The target is the Toxin co-regulated pilus biosynthesis protein Q C-terminal domain-containing protein, from bacteria.

Target sequence: MFVRYETNLTFRGTQHRKGIFAAMGDLKRMKVMSEQEYYWYKSTAAWFNNNLENPKCFKEPIAPDVRFVAQSWFFNVPSLYLEKSNEVAELLKKYGITVTFRLSIKPGKIIYSDNIQLVVVPNDS

Starting antibody Fv, numbered sequentially along each chain: VH: QVQLVQSGAEVKKPGASVKVSCKAFGYTFTDYDIHWVRQAPGQGLEWVGWINPNSGNTNYAQKFQGRVTMTRDTSISTAYMELSRLRSDDTAVYYCAREELLLDYLDIWGQGTMVTVSS VL: DIQMTQSPSSVSASVGDRVTIACRASESIYIFVNWYQQRPGKAPQLLIYAAEYLQSGVPSRFSGSGSGTDFTLTINSLQPEDFATYYCQQAKPEQLTFGGGTKLEIK

Modelled complex:
């Protein structure tokens, strides 16, 4: 069973919804967080950046649209990753970004995996 | 490959303006703030300002208010910095740099554009 | 605005030496300092973010530490390619501040 935090934000010019990491980037660029919230945000972002692999399929996609359709999913087990993701979701909600918690046994075609996350291209249709 | 490619060197007279371009490759241009940082010969790094390419919002260092304009063209993934009323002490290498998606450091830098202001 | 004060402004050292560079913020910034290396004629490159985390591809001889207002960059066993200028950097939500730089010269 895998989990994804998905937001109501979409990538520009697409219908593909952003996950919480892309939405965190949008929140940062909105410049609306208090100084204390921004320091918490940065601490959390640094932790994810150091403790979660950012696969090449997001950084250097084979095709430009792969970055928009590919989705990162966590294993649905208690972890610091899920705890921090819940806290990020609450911050996003505070600033009007809706976050939906999604569960799936088979979220799509696997293009990357490690012991923490699965990156898939979902079935299109 | 993710990269920023800047326009070539410029030589200008005092009182003129210069417009430097910065073209982004290999990533979604509108998702990342672009900063401009300059460095006079033998001197340190000086932040000029940033632009959010999605909204077009900008913020400039106080020193440059009224003389700098940052713009972008999202159709060609290009940011611009224009500096007006040039003085000899504006002679510097001007860098564009991308702010990392989530954090507050500049992870990708352009090669720099030398702007020389001389009579 | 937060000012970042670097010291020393320059240092000379031999290959194999341990070098420490300091950066002081004018107010507490917790751990949010980043360090850049700039080799002559090149654009700066990130070395360390959030005081202590090495950027991908940075050799393990580089380390960072500190919190609050006082931060250090350390190079253990200096190499010839480490001849460069080093900058600390902090950002508020809307602005960046660089330290004045520390030029590292190899004897």
């Amino acid at each position: 069973m895998f989990v994804r935090y998905e937001t109501n934000l979409t990538f520009r010019g697409t219908q593909h919804r952003k996950g919480i990491f892309a939405a965190m980037g949008d929140l940062k660029r909105m410049k609306v967080m208090s100084e204390q919230e921004y320091y918490w945000y940065k601490s959390t972002a640094a932790w994810f950046n150091n403790n979660l692999e950012n696969p090449k399929c997001f950084k250097e996609p084979i095709a430009p649209d792969v970055r928009f359709v590919a989705q990162s999913w966590f294993f649905n087990v208690p972890s610091l990753y899920l705890e921090k993701s819940n806290e990020v979701a609450e911050l996003l909600k505070k600033y009007g970004i809706t976050v939906t918690f999604r569960l799936s046994i088979k979220p799509g075609k696997i293009i990357y995996s490690d012991n923490i996350q699965l990156v898939v291209v979902p079935n299109d249709s | 490959q993710v990269q920023l490619v800047q326009s070539g060197a410029e030589v200008k007279k005092p009182g003129a303006s210069v417009k430097v371009s910065c073209k982004a490759f290999g990533y979604t241009f509108t998702d990342y703030d672009i900063h401009w940082v300059r460095q006079a010969p033998g001197q340190g790094l000086e932040w000029v300002g940033w632009i959010n390419p999605n909204s077009g919002n900008t913020n400039y260092a106080q020193k440059f208010q009224g003389r700098v304009t940052m713009t972008r063209d999202t159709s060609i993934s290009t940011a611009y910095m224009e500096l007006s009323r040039l003085r000899s002490d504006d002679t510097a290498v001007y860098y564009c740099a991308r702010e990392e998606l989530l954090l507050d450091y500049l992870d990708i830098w352009g090669q720099g554009t030398m702007v020389t202001v001389s009579s | 605005d937060i000012q970042m004060t670097q010291s020393p402004s320059s240092v000379s050292a031999s290959v194999g030496d341990r070098v420490t560079i300091a950066c002081r913020a004018s107010e507490s910034i917790y751990i949010f300092v980043n360090w850049y290396q700039q080799r002559p004629g090149k654009a700066p490159q990130l070395l360390i973010y959030a005081a202590e985390y090495l950027q991908s591809g940075v050799p393990s001889r580089f380390s960072g530490s500190g919190s609050g207002t006082d931060f250090t960059l350390t190079i253990n066993s200096l190499q010839p390619e480490d001849f460069a200028t080093y900058y600390c950097q902090q950002a508020k939500p809307e602005q960046l501040t660089f330290g004045g730089g520390t030029k590292l010269e190899i004897k």

All structures and changes in binding described here are computed predictions, not measurements.

The first variant, light P93I, scores below the starting design. In CDR-L3, the proline rests against target Y38 and makes a backbone hydrogen bond to target K31, whereas the isoleucine finds no steady partner. Light E94 gains a salt bridge to target K31, but heavy D31 and D33 lose contacts with target R29. In this loop sequence, proline may help set the shape. The start remains the working design.

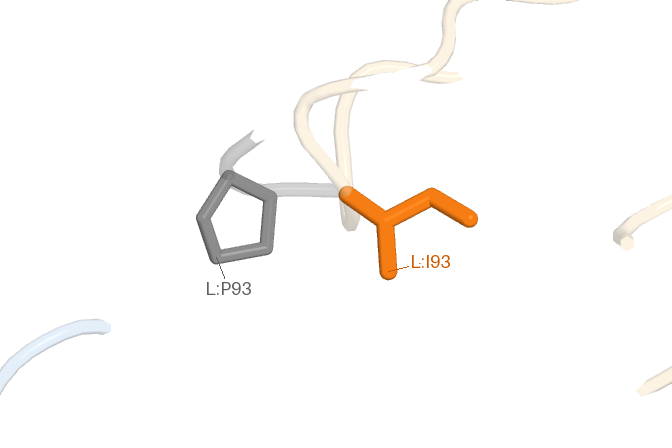
Light P93I, with the old binder laid onto the new pose, the old side chain gray and the new one orange; target residues, blue in close-ups, are too distant to be drawn. Only one of the repeated predictions is pictured each time, with dashes for its possible hydrogen bonds; the text counts only contacts that most of the models share.

With heavy L103A, predicted affinity falls sharply. This CDR-H3 leucine lies along a target helix, touching K42, A45, A46 and N49. Alanine keeps the backbone hydrogen bond to target K28 but gives up all that packing, which suggests the position needs a side chain long enough to reach the helix.

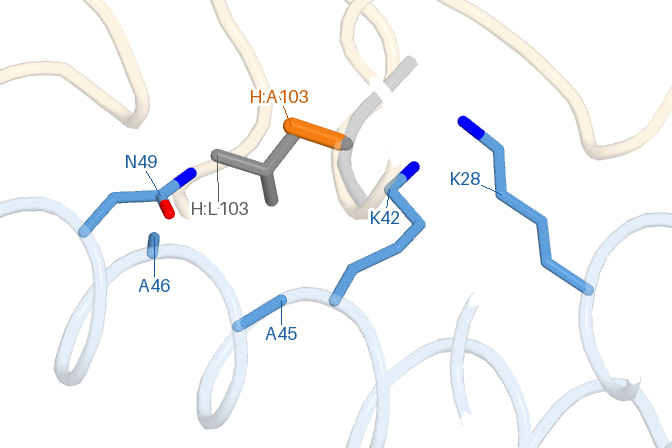
Heavy L103A with target K28, K42, A45, A46 and N49.

Heavy D33N is computed to be unfavorable. The CDR-H1 aspartate leans on target R29 and forms a salt bridge with target K31, and asparagine holds neither contact. Since the two side chains are nearly the same size, the missing negative charge is the likely cause.

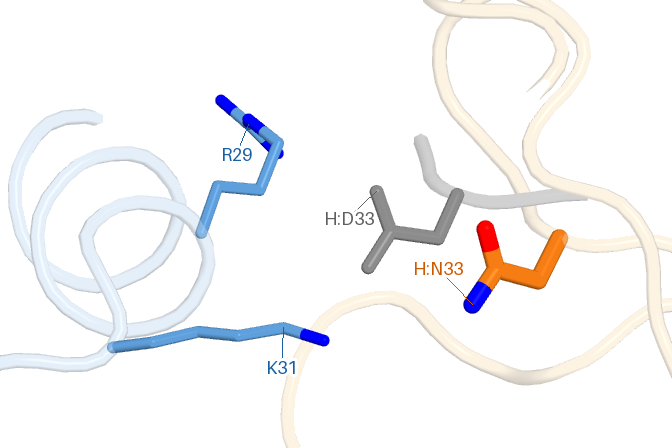
Heavy D33N beside target R29 and K31.

Heavy D104L + light F32L underperforms in silico by a wide margin. In the working design, heavy D104 in CDR-H3 pairs with the charge of target K42, while light F32 in CDR-L1 covers target Y39, K42 and S43. The variant cannot be placed reliably on the target, so its contacts are unknown. Both mutations alter the surroundings of the same lysine, and either could contribute.

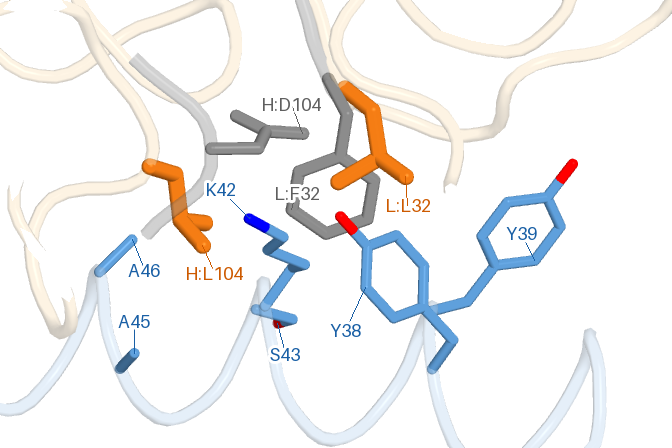
Heavy D104L + light F32L around target Y38, Y39, K42 and S43.

Heavy Y32D + light Y49W is predicted to be very harmful. Heavy Y32 in CDR-H1 only grazes target R29 and R67, while the framework residue light Y49 packs against and hydrogen bonds to target N49. Tryptophan is bulkier and lacks the tyrosine hydroxyl, but no trustworthy complex emerges to show which mutation matters.

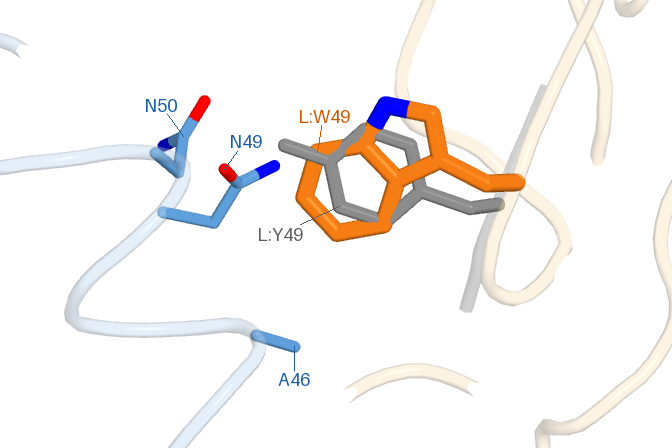
Light Y49W near target A46, N49 and N50.

Heavy N52D leaves predicted affinity about level. Both versions of this CDR-H2 residue merely brush target R29, and the new carboxylate forms no salt bridge with it. An opposite charge nearby apparently adds little without a close pairing. The mutation is not kept.

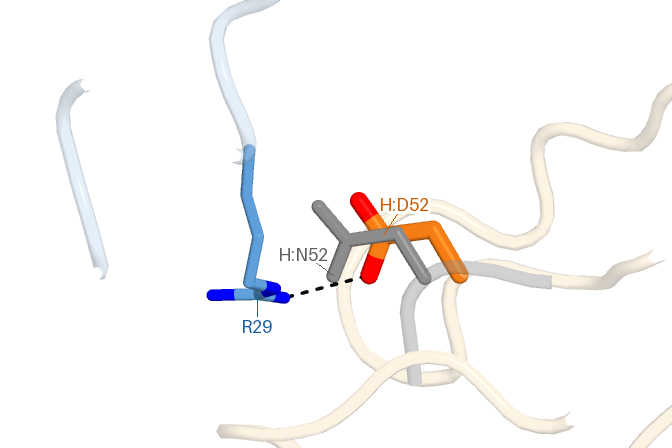
Heavy N52D next to target R29.

Heavy L103E + light Y53H scores about the same as the working design and is set aside. Glutamate keeps the backbone bond to target K28, still lies against target A46, and adds hydrogen bonds to that residue's backbone and to target N49. In CDR-L2, histidine retains target N50 but loses A46, and light Y49 loses its hydrogen bond to target N49. Unlike alanine, glutamate reaches the helix, so polar contacts may compensate for lost packing.

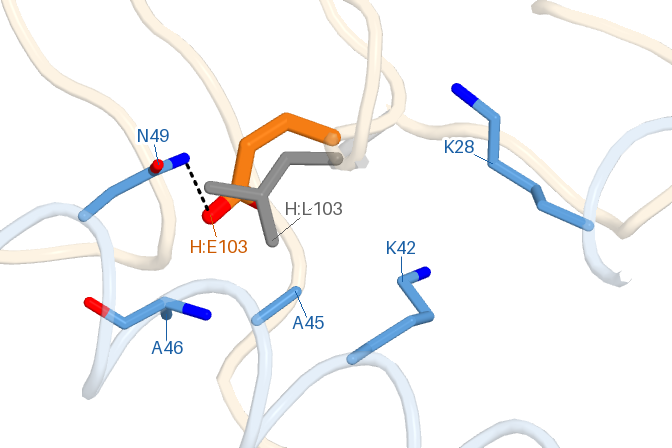
Heavy L103E with target K28, K42, A45, A46 and N49.

For heavy D31W + Y32W, predicted affinity falls steeply. Heavy D31 trades a salt bridge to target K18 and a backbone bond to target R29 for tryptophan packing against target F11, R67 and F68. Heavy W32 hardly reaches target R67. Neighboring heavy D33 also loses target R29 and K31, so the two large rings seem to disrupt the charge pairing of CDR-H1.

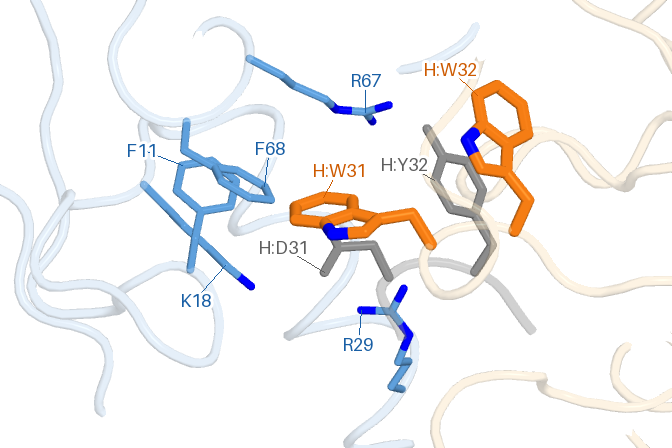
Heavy D31W + Y32W among target F11, K18, R29, R67 and F68.

Light I31H + K92P outperforms the working design in silico. Light position 31 in CDR-L1 has no steady contact before or after, and light 92 in CDR-L3 only shifts its faint contacts from target E35 and Y38 to Y38 and Y39. Elsewhere, light Y30 settles against target Y39, and heavy D31 no longer sits close to the like charge of target D26. The benefit may be indirect, through loop shape, and cannot be assigned to either mutation. Both enter the working design.

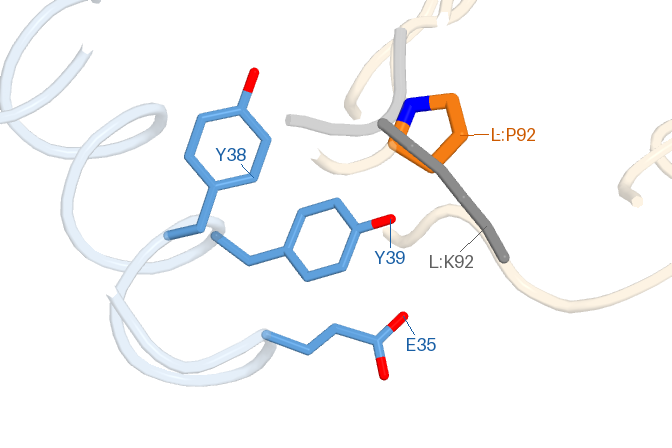
Light K92P near target E35, Y38 and Y39.

Light P92K + E94D scores below the new working design. The restored lysine forms a salt bridge with target E35, but the shorter aspartate nearly loses touch with target K31, and heavy T28 loses a hydrogen bond to target R67. The new charge pair apparently does not offset the other changes, so light P92 and E94 stay.

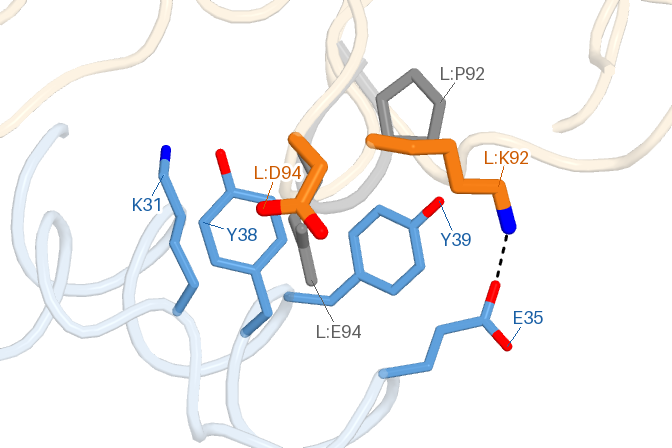
Light P92K + E94D with target K31, E35, Y38 and Y39.

Predicted affinity rises with heavy L101F. The CDR-H3 leucine engages the target through backbone hydrogen bonds to K28 and R29. Phenylalanine preserves these and adds packing against target A22, G25 and R29. The small alanine and glycine probably leave a shallow patch on the helix that suits a flat ring. The mutation is carried forward.

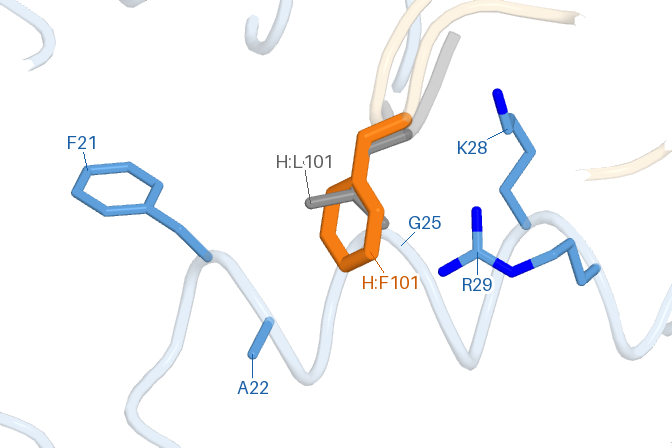
Heavy L101F with target F21, A22, G25, K28 and R29.

Light F32L + E94R is predicted to be harmless, though no improvement, and is not adopted. Leucine covers target Y39, K42 and S43 as phenylalanine does, while arginine loses the contact with the similarly charged target K31. Leucine's fit here hints that heavy D104L was the costly half of the earlier pair, although no variant isolates it.

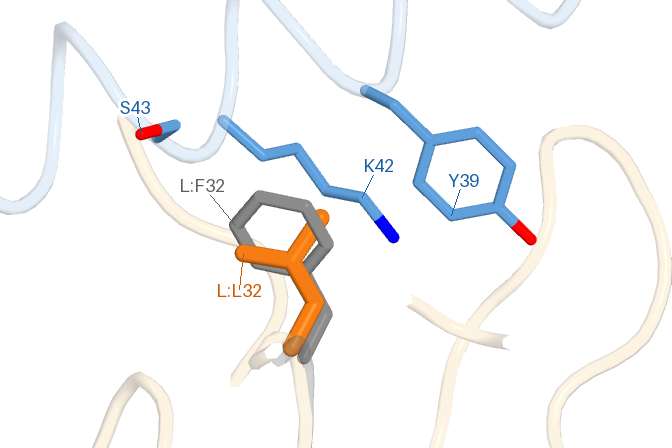
Light F32L beside target Y39, K42 and S43.

Heavy L103F + light Y30T is computed to be unfavorable. Phenylalanine reaches the same target residues as leucine, while the small threonine largely gives up target Y39. Light I29 gains packing against target E35, but light Y49 loses its packing against target N49, and light A91 its backbone bond to target K42. Crowding by the new ring and loss of the tyrosine are both plausible causes.

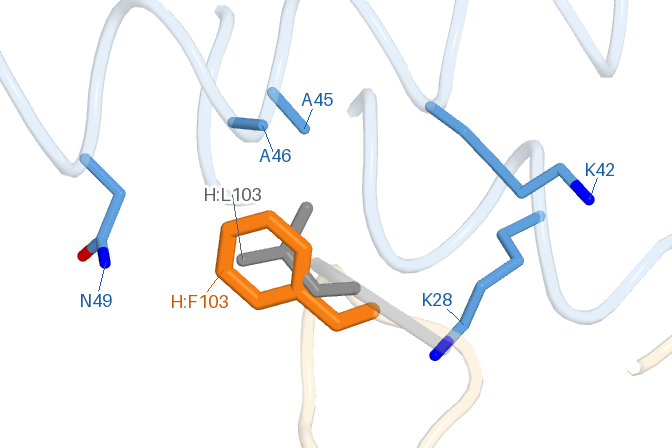
Heavy L103F with target K28, K42, A45, A46 and N49.

Light I29L + P93I is predicted to be helpful. Neither residue at light 29 in CDR-L1 holds a steady target contact. Where light P93 touches only target Y38, isoleucine spreads across target K31, M33, S34, E35 and Y38 and makes a backbone hydrogen bond to E35. Light Y30 also gains target E35 and Q36. Light P93I alone scored below the start, so context appears to matter: perhaps light P92 now shapes the loop, or light L29 adjusts its surroundings. Both mutations join the working design.

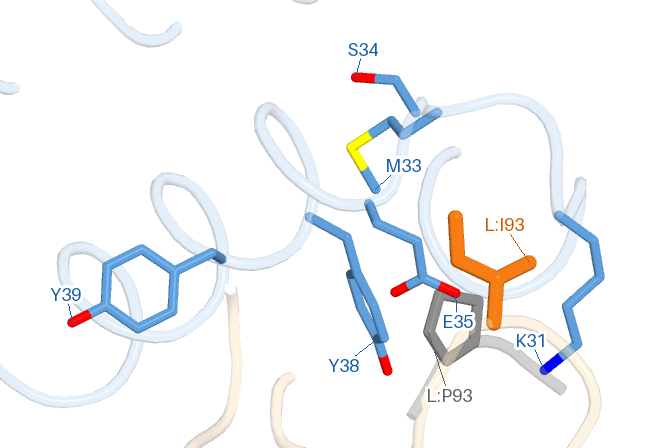
Light P93I among target K31, M33, S34, E35, Y38 and Y39.

Heavy W50I + L102Y underperforms in silico. The CDR-H2 tryptophan supports target K31, which the smaller isoleucine scarcely reaches. In CDR-H3, tyrosine keeps the backbone bond to target Y41 but packs against target F21 instead of M24. Heavy T28 loses its bond to target R67, and light I93 loses target M33. Removing the aromatic face beside the lysine may be costly, though the two mutations are not separated.

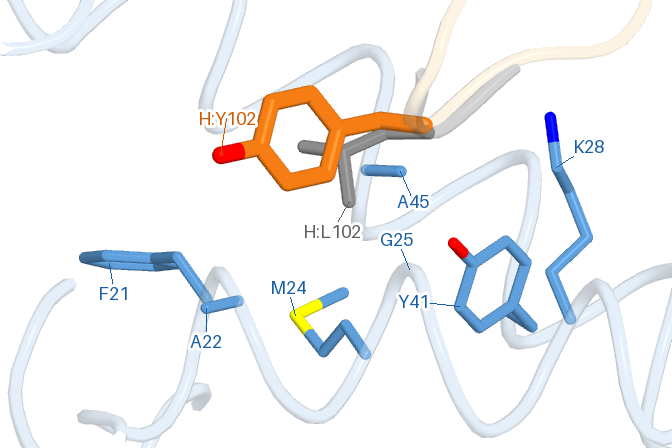
Heavy L102Y with target residues including F21, M24 and Y41.

With heavy F101L + light A50L, predicted affinity falls. The heavy reversion keeps its backbone bonds but surrenders the packing against target A22, G25 and R29. In CDR-L2, light A50 only skims target A46, whereas leucine meets target K42. Heavy L103 and light Y49 both stop packing against target N49, though each gains another contact. The result fits the earlier benefit of the ring, with the effect of light A50L unresolved.

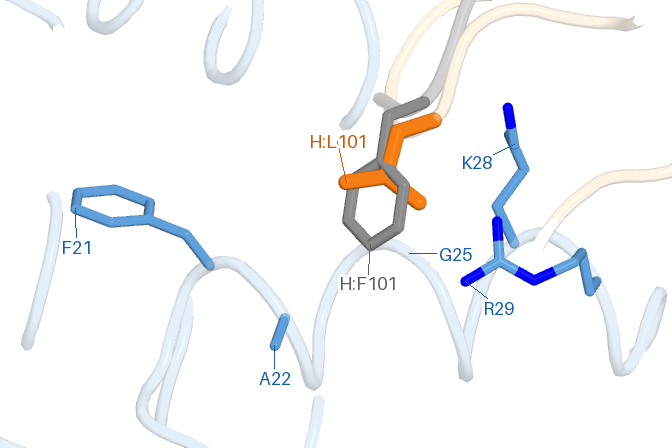
Heavy F101L with target F21, A22, G25, K28 and R29.

The best design overall carries heavy L101F and light I29L + I31H + K92P + P93I. It scores far above the start, and its interface is predicted with confidence.

Final design: VH: QVQLVQSGAEVKKPGASVKVSCKAFGYTFTDYDIHWVRQAPGQGLEWVGWINPNSGNTNYAQKFQGRVTMTRDTSISTAYMELSRLRSDDTAVYYCAREEFLLDYLDIWGQGTMVTVSS VL: DIQMTQSPSSVSASVGDRVTIACRASESLYHFVNWYQQRPGKAPQLLIYAAEYLQSGVPSRFSGSGSGTDFTLTINSLQPEDFATYYCQQAPIEQLTFGGGTKLEIK

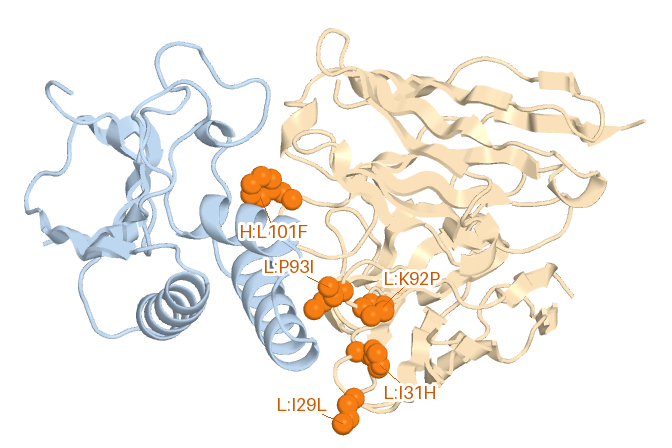
The final complex, with the target pale blue, the binder pale orange and side chains that differ from the start as orange spheres.

Against this target, the predictions favor a CDR-H3 that hydrogen bonds through its backbone to target K28, R29 and Y41 while its side chains cover the helices. That means an aromatic ring at heavy 101, over target A22 and G25, and a side chain with the reach of leucine at heavy 103, where glutamate also appears tolerable. Acidic heavy D33, E99 and D104 meet target K31, K28 and K42 respectively, with the clearest evidence for D33, and heavy W50 gives target K31 an aromatic surface.

On the light chain, the favored pattern is tyrosine at 30 and a hydrophobic residue at 32 around target Y39, tyrosine at 49 against target N49, and isoleucine at 93 in the company of light L29, H31 and P92. The predictions argue against trimming heavy 103 to alanine or neutralizing heavy D33. Paired mutations also caution against crowding CDR-H1 with tryptophans, removing the charge at heavy 104, or shrinking heavy W50 or light Y30.